Mutating a minibinder against a 2Fe-2S ferredoxin-type protein

Our target is a 2Fe-2S ferredoxin-type domain-containing protein from Protostomia: MKIRFSVNVVFKKKDGTRTCVAGKVNDNLMYLAHRYEIELEGACEASLACSTCHVYVDEEFLDKLPEPVDEENDMLDLAPFLKPNSRLACQIILSKELDGLEVELPPGTRNLYVDGHKPEPH

We start from this helical minibinder of 93 residues: PSRRRRRREERFRQRRKRNKAEIIQRALNRMSNHIIRRIRRGRASSREVIRGMISMIEFILQHMHLLNRSELRELIRLLHRNIIEIIRVFRRR

Modelled complex:
């Protein structure tokens, strides 16, 4: 059995809670979050057909990620609370250079009609 | 200063200007194609196919507020065509 290098990841919730977890090189960040019961969704199971695994990636690490593919950008464009440092966690594969990666969970991952209706036309 | 950072910020601004109806249509087609591929590979139960089609409907409901009436009508036509194709492929397997 070969030991894969450990990659530490911090999940920061909107309430300020920080959870440090230990991943391995080649772990998928979304499934790592699920393994440690972090409140991160993944409704489409990494198929790039939803934006529920949306996270903000700390600026220090953005340049260490591969550029998002067009399909990821499409789904991010539909995500609520989008920021320039937004990524889909299911597209982040851990590597040694990502040790210490910090990501923040957005306030919400679904753009529901919370008020129940569109505003009335005028 | 990083060229990747500057390019990322430029891309973000450009994405904010993109036509949402086209993005939503592409995503719906991707959802449908994903279901069809699983059916053709023999990896989709009837339950999974039904769940997938329900998810396509839920996707429209989640994003329809971004669309005007004409765009929504086109999206519903697209949904209808995709659903018919999914059913046809599933029946033939």
């Amino acid at each position: 059995m070969k030991i894969r290098f450990s990659v530490n990841v911090v999940f920061k919730k909107k309430d300020g809670t920080r959870t440090c977890v230990a991943g391995k090189v080649n772990d998928n960040l979304m499934y790592l979050a699920h393994r440690y019961e972090i409140e991160l969704e993944g409704a489409c199971e990494a198929s790039l057909a939803c934006s529920t695994c949306h996270v903000y990636v700390d600026e220090e690490f953005l340049d260490k990620l591969p550029e998002p593919v067009d399909e990821e950008n499409d789904m991010l464009d539909l995500a609520p609370f989008l920021k320039p440092n937004s990524r889909l966690a299911c597209q982040i594969i851990l590597s040694k250079e990502l040790d210490g990666l910090e990501v923040e969970l957005p306030p919400g991952t679904r753009n529901l009609y919370v008020d129940g209706h569109k505003p009335e036309p005028h | 200063p990083s060229r990747r950072r500057r390019r990322r910020e430029e891309r973000f601004r450009q994405r904010r200007k993109r036509n949402k109806a086209e993005i939503i249509q592409r995503a719906l087609n991707r959802m449908s194609n994903h279901i069809i591929r699983r059916i053709r590979r023999g990896r989709a139960s009837s339950r999974e196919v039904i769940r997938g089609m329900i998810s396509m409907i839920e996707f429209i409901l989640q994003h329809m507020h971004l669309l005007n009436r004409s765009e929504l009508r086109e999206l519903i036509r697209l949904l209808h065509r995709n659903i018919i194709e999914i059913i046809r492929v599933f029946r033939r397997r």

The site is rich in acidic residues. Arginines on the binder's first helix pair with target Glu59, Glu67, Asp63 and Asp77, while its second and third helices meet the hydrophobic target residues Met75 and Leu78, beside Asp74. All structures and binding effects here are model predictions, and experiments might show something different.

We compare each design with the best so far, called the reference, and carry a mutation forward only when its design becomes the new reference.

We begin in the binder's second helix with alanine 27 to valine, which is favored by the calculation and becomes the reference. Both side chains rest against target Met75, so valine's extra methyl groups probably fill that hydrophobic space better. The gain comes even though binder Arg30 loses a hydrogen bond to the backbone of target Leu48.

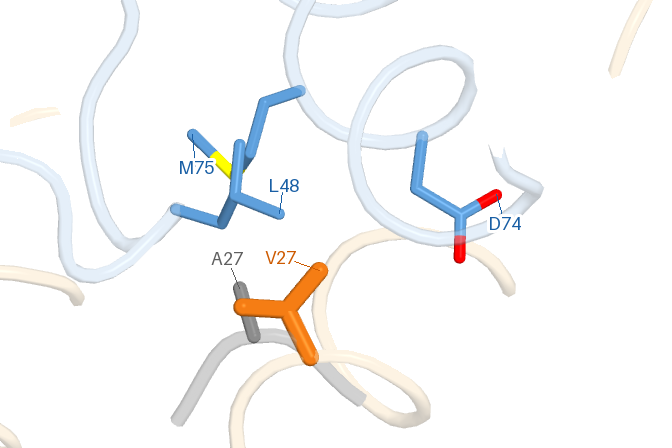
Alanine 27 to valine, with the old side chain in gray, the new one in orange, and target Leu48, Asp74 and Met75 in blue. Each close-up shows one of several predicted models, with close polar atoms joined by dashes; some don't hold up in repeat predictions, and the text doesn't count them.

In the third helix, histidine 63 to asparagine makes little difference, and the reference stands. Histidine lies against target Leu78, whereas the smaller asparagine only grazes it, suggesting that this particular contact contributes little.

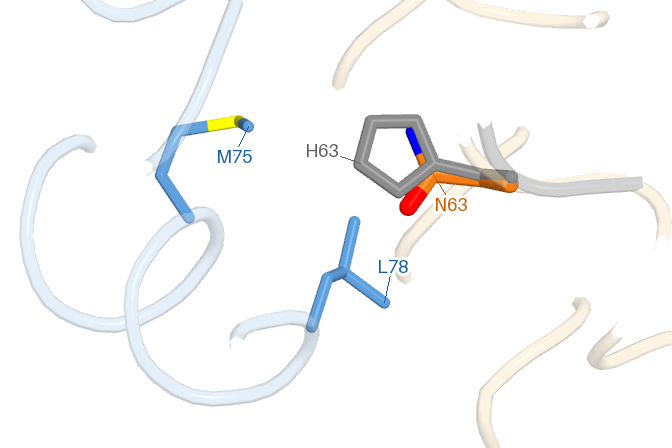
Histidine 63 to asparagine, with target Met75 and Leu78.

Next is arginine 30 to tyrosine, in the second helix, and the calculation disfavors it. Arginine leans on target Glu71 and forms a salt bridge with Asp74. Tyrosine touches both and hydrogen bonds to Asp74, but a neutral ring may be a poor substitute for a long, positive side chain among these acids. We keep arginine.

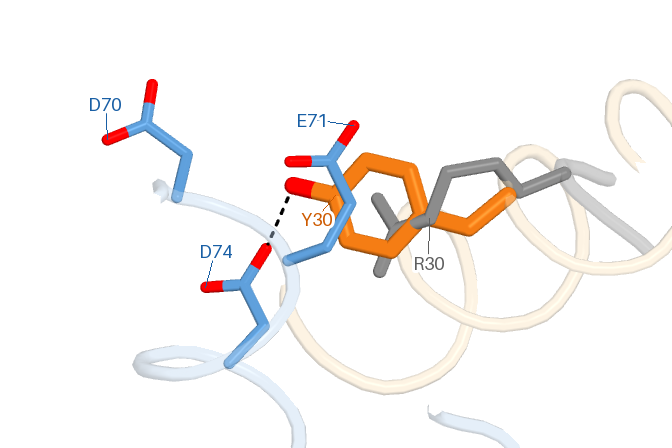
Arginine 30 to tyrosine, near target Asp70, Glu71 and Asp74.

Leucine 66 to valine, in the third helix, is also disfavored and set aside. Leucine reaches target Leu78, while the shorter valine finds no lasting partner, and binder Phe59 comes away from target Met75. Thinner hydrophobic packing is a plausible cause.

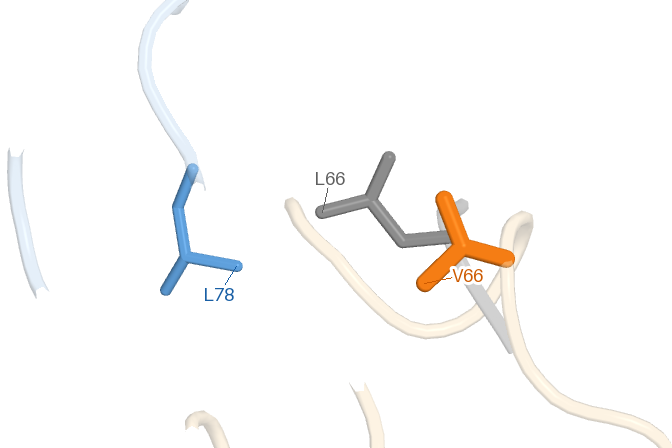
Leucine 66 to valine, with target Leu78.

Changing isoleucine 23 to glutamate is strongly disfavored by the calculation. From the second helix, isoleucine nestles against target Asp74, Asp77 and Leu78. Glutamate gives up the leucine contact and brings a negative charge close to both aspartates. Repulsion and lost packing likely outweigh the hydrogen bonds gained elsewhere, and isoleucine stays.

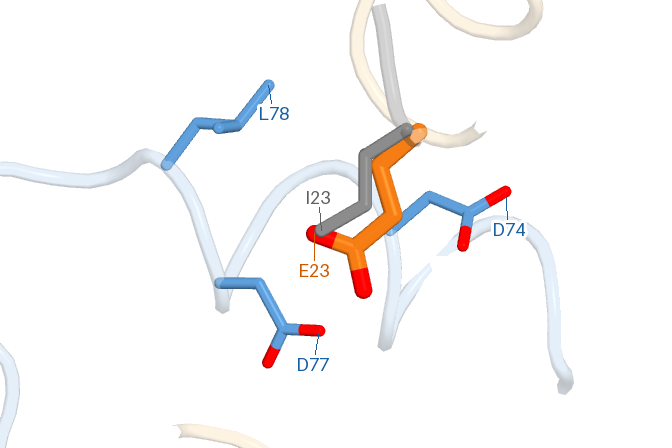
Isoleucine 23 to glutamate, among target Asp74, Asp77 and Leu78.

The next design combines arginine 8 to glutamine, glutamate 9 to leucine and phenylalanine 59 to leucine. The calculation favors it, and all three enter the reference. In the first helix, Gln8 still touches target Leu62 but loses arginine's salt bridges to Glu59 and Asp63. Leu9 settles onto target Pro84, a nonpolar ring that glutamate hardly reached. In the third helix, Leu59 only brushes target Leu78 and Leu112, where phenylalanine pressed against Met75 and Leu78.

The binder also shifts, bringing its Val27 against target Asp74 and Leu78, and its Arg30 against target Leu48. That seating may explain the gain, but we cannot credit any single mutation.

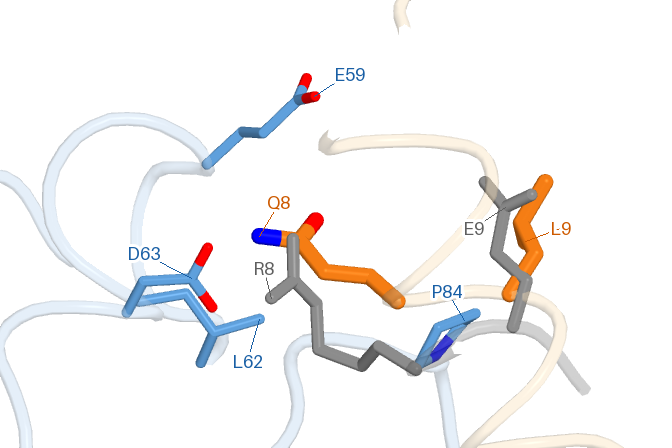
Arginine 8 to glutamine and glutamate 9 to leucine, with target Glu59, Leu62, Asp63 and Pro84.

Now take isoleucine 23 to methionine, which is strongly disfavored and dropped. Methionine retains contact with target Asp74 and Leu78 but not Asp77. Binder Ile24 also parts from target Leu78, and binder Arg30 from target Leu48. Being hydrophobic is apparently not enough here, and isoleucine's compact, branched shape may matter too.

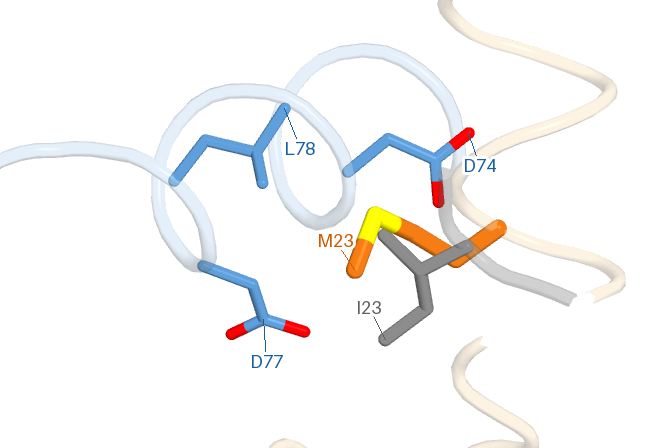
Isoleucine 23 to methionine, beside target Asp74, Asp77 and Leu78.

With glycine 52 to proline, in the third helix, the calculation is indifferent, so glycine remains. Glycine skims target Val114, while proline meets Tyr113, and binder Arg18 gains a hydrogen bond to the backbone of target Asn73. Proline's tendency to strain a helix may offset these additions.

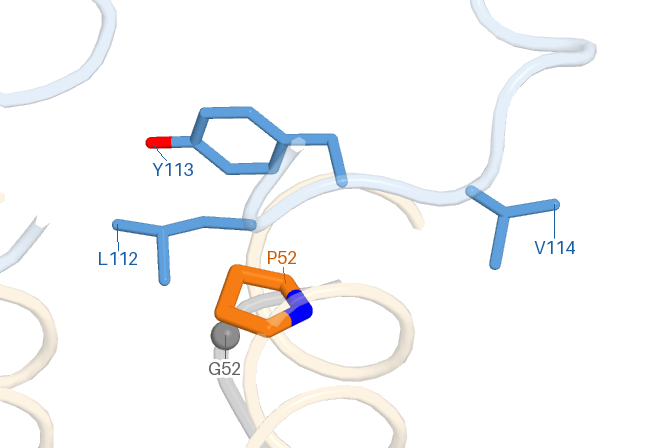
Glycine 52 to proline, with target Leu112, Tyr113 and Val114.

Serine 2 to phenylalanine, in the binder's opening loop, is disfavored, and we leave it behind. Serine scarcely reaches target Glu59, and phenylalanine makes no persistent contact. Farther away, binder Arg16 and Arg30 lose touch with target Leu82 and Leu48, respectively. The local contacts do not explain this result.

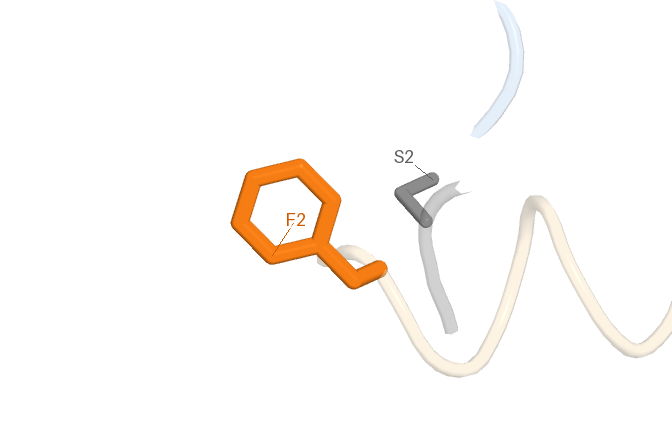
Serine 2 to phenylalanine, with the old binder laid onto the new pose.

We then combine lysine 20 to glycine, valine 27 to arginine and methionine 31 to isoleucine, all in the second helix. This design is strongly disfavored by the calculation, and none of it is kept. Gly20 trades a faint contact with target Asp77 for one with Leu78, and Ile31 loses methionine's contact with target Leu112. Arg27 hydrogen bonds to the target backbone at Ser47 and Leu48 and lies along Glu71 and Met75, but abandons valine's contacts with Asp74 and Leu78. The binder shifts, perhaps to accommodate the long arginine, though the three effects cannot be separated.

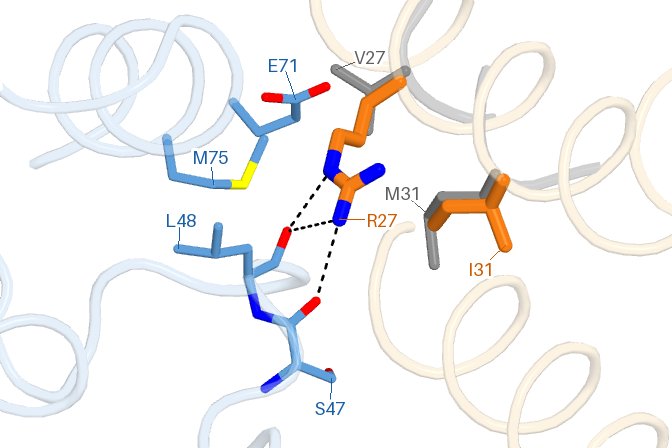
Valine 27 to arginine and methionine 31 to isoleucine, with target Ser47, Leu48, Glu71 and Met75 and the old binder laid onto the new pose.

Farther along that helix, histidine 34 to tyrosine is favored and gives us a new reference. Histidine sits against a target loop at Cys44 and Ala49 and hydrogen bonds to Ser47. Tyrosine covers all three residues and hydrogen bonds to Glu45 instead. A larger ring with a polar tip seems well suited to this loop of small and acidic residues.

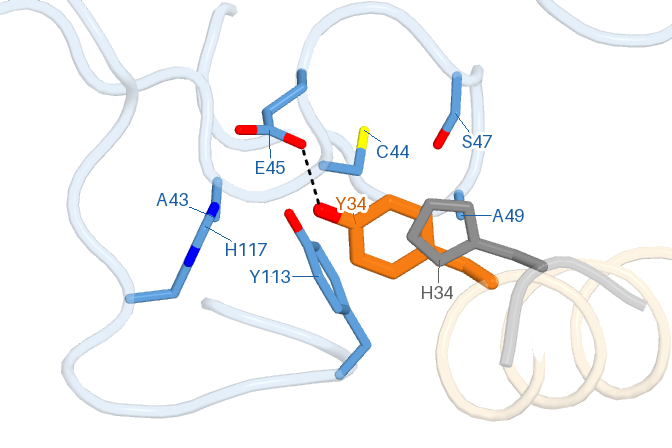
Histidine 34 to tyrosine, with target residues including Ala43, Cys44, Glu45, Ser47 and Ala49.

For lysine 20 to methionine, the design is strongly disfavored, so lysine stays. Lysine has only a glancing contact with target Asp77, as methionine does with Leu78. However, binder Leu9 leaves target Pro84, and binder Arg16 loses both its contact with target Leu82 and its hydrogen bond to the Asp77 backbone. A positive charge near this acidic surface may help seat the first helix.

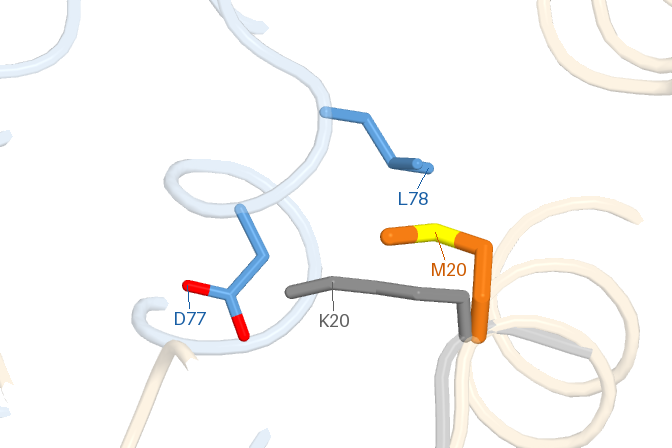
Lysine 20 to methionine, near target Asp77 and Leu78.

Valine 27 to methionine is strongly disfavored as well. Valine fits against target Asp74, Met75 and Leu78, but with methionine the binder cannot be placed reliably, so we have no new contacts to read. The space may be too tight for a long side chain. Valine remains.

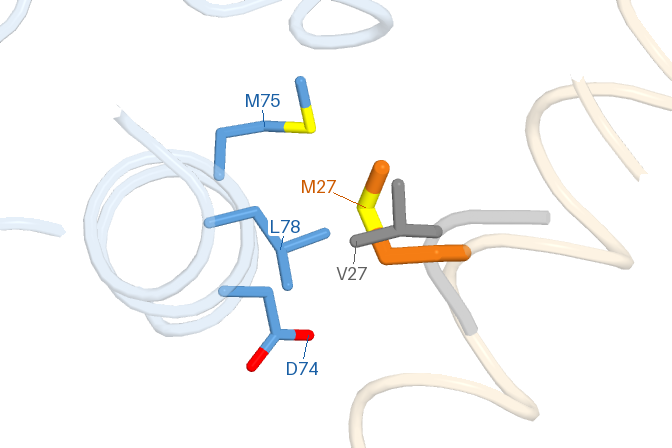
Valine 27 to methionine, with target Asp74, Met75 and Leu78.

Back in the third helix, we try glycine 52 to phenylalanine. The calculation favors it, and it joins the reference. Glycine has no stable partner at this stage, whereas the ring rests on target Leu112. Neighboring binder Arg51 also reaches Leu112 and hydrogen bonds to the backbone of target Asn111. Since proline brought no gain, the benefit probably depends on a large hydrophobic group that reaches this leucine and suits a helix.

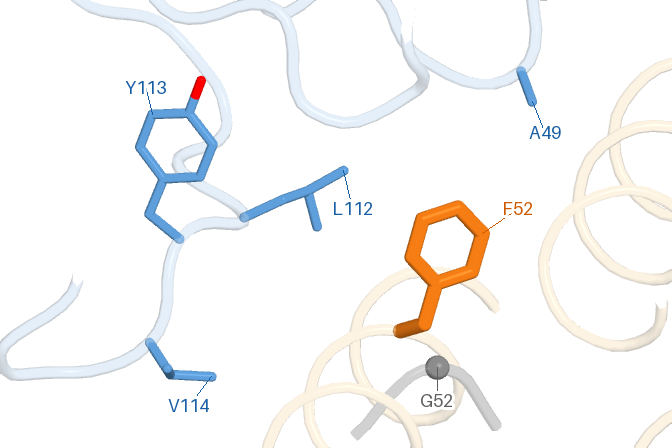
Glycine 52 to phenylalanine, with target Ala49, Leu112, Tyr113 and Val114.

Leucine 66 to arginine comes out about even and is not adopted. In this reference, leucine no longer holds a steady target contact, which may be why replacing it costs less than it did with valine. Arginine just reaches target Asp77, while binder Arg15 and Arg18 lose their salt bridges to that residue.

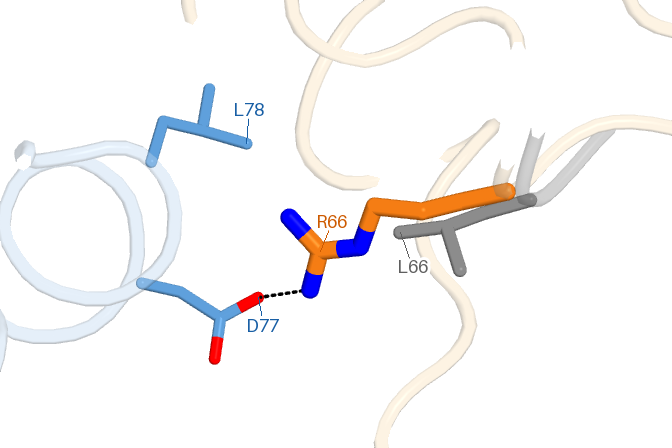
Leucine 66 to arginine, beside target Asp77 and Leu78.

Isoleucine 23 to glutamine is disfavored by the calculation, leaving the reference unchanged. Glutamine still lies against target Asp74 and Leu78, and it hydrogen bonds to Asp77 and the Asp74 backbone. Other contacts come and go, with binder Tyr34 losing its bond to target Glu45. The new hydrogen bonds may not repay the cost of taking a polar amide out of water.

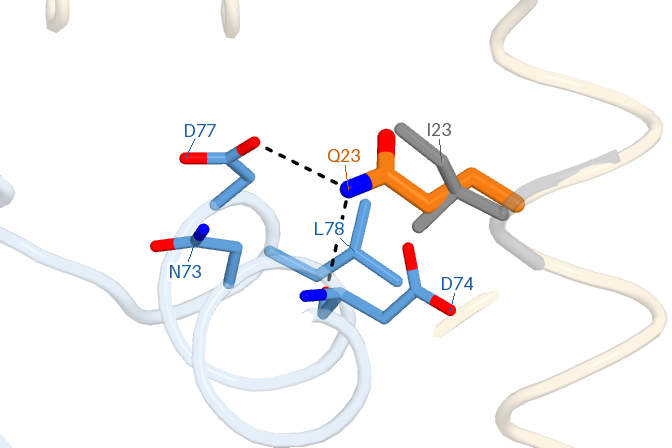
Isoleucine 23 to glutamine, among target Asn73, Asp74, Asp77 and Leu78.

When we change arginine 30 to serine, the design is disfavored and arginine is retained. Arginine now stretches across target Leu48, Ala49 and Glu71, while serine hardly reaches the first two. Binder Tyr34 and Arg51 also lose their hydrogen bonds to the target. Together with the tyrosine result, this suggests that both reach and charge count here.

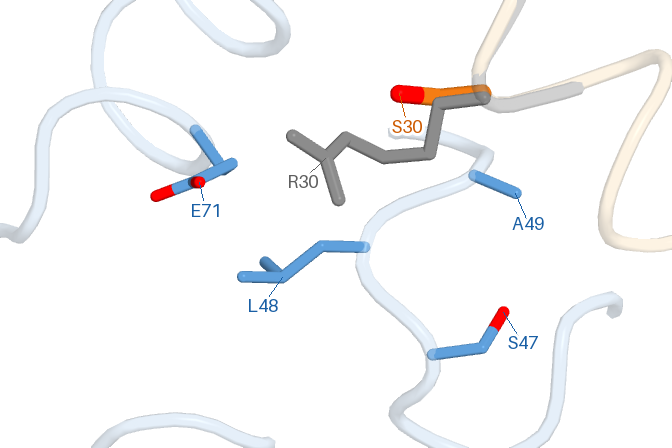
Arginine 30 to serine, with target Ser47, Leu48, Ala49 and Glu71.

The best design overall carries Gln8, Leu9, Val27, Tyr34, Phe52 and Leu59. It is strongly favored by the calculation over the start, and its interface is predicted with confidence. Here is its sequence: PSRRRRRQLERFRQRRKRNKAEIIQRVLNRMSNYIIRRIRRGRASSREVIRFMISMIELILQHMHLLNRSELRELIRLLHRNIIEIIRVFRRR

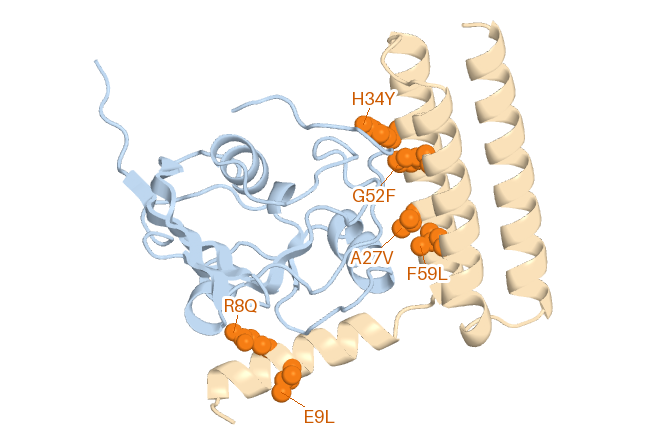
The whole final complex, with the target in pale blue, the binder in pale orange and the side chains that differ from the start as orange spheres.

So what does this target want from a binder? At the center, the predictions favor compact, branched hydrophobic side chains, binder Ile23 and Val27, against the target helix bearing Asp74, Met75 and Leu78. They favor aromatic rings farther out, with binder Tyr34 on the target loop around Glu45 and binder Phe52 on target Leu112. Binder Leu9 and Phe12 cover target Pro84, though neither is tested alone.

Around that packing, the predictions favor keeping binder Lys20 and Arg30, both long and positive. Other arginines pair with the target's acids, although the design that gives up Arg8 suggests that not every salt bridge is needed. What the predictions argue against is negative charge or a polar amide at position 23, long flexible side chains at 23 or 27, and neutral replacements at 20 or 30.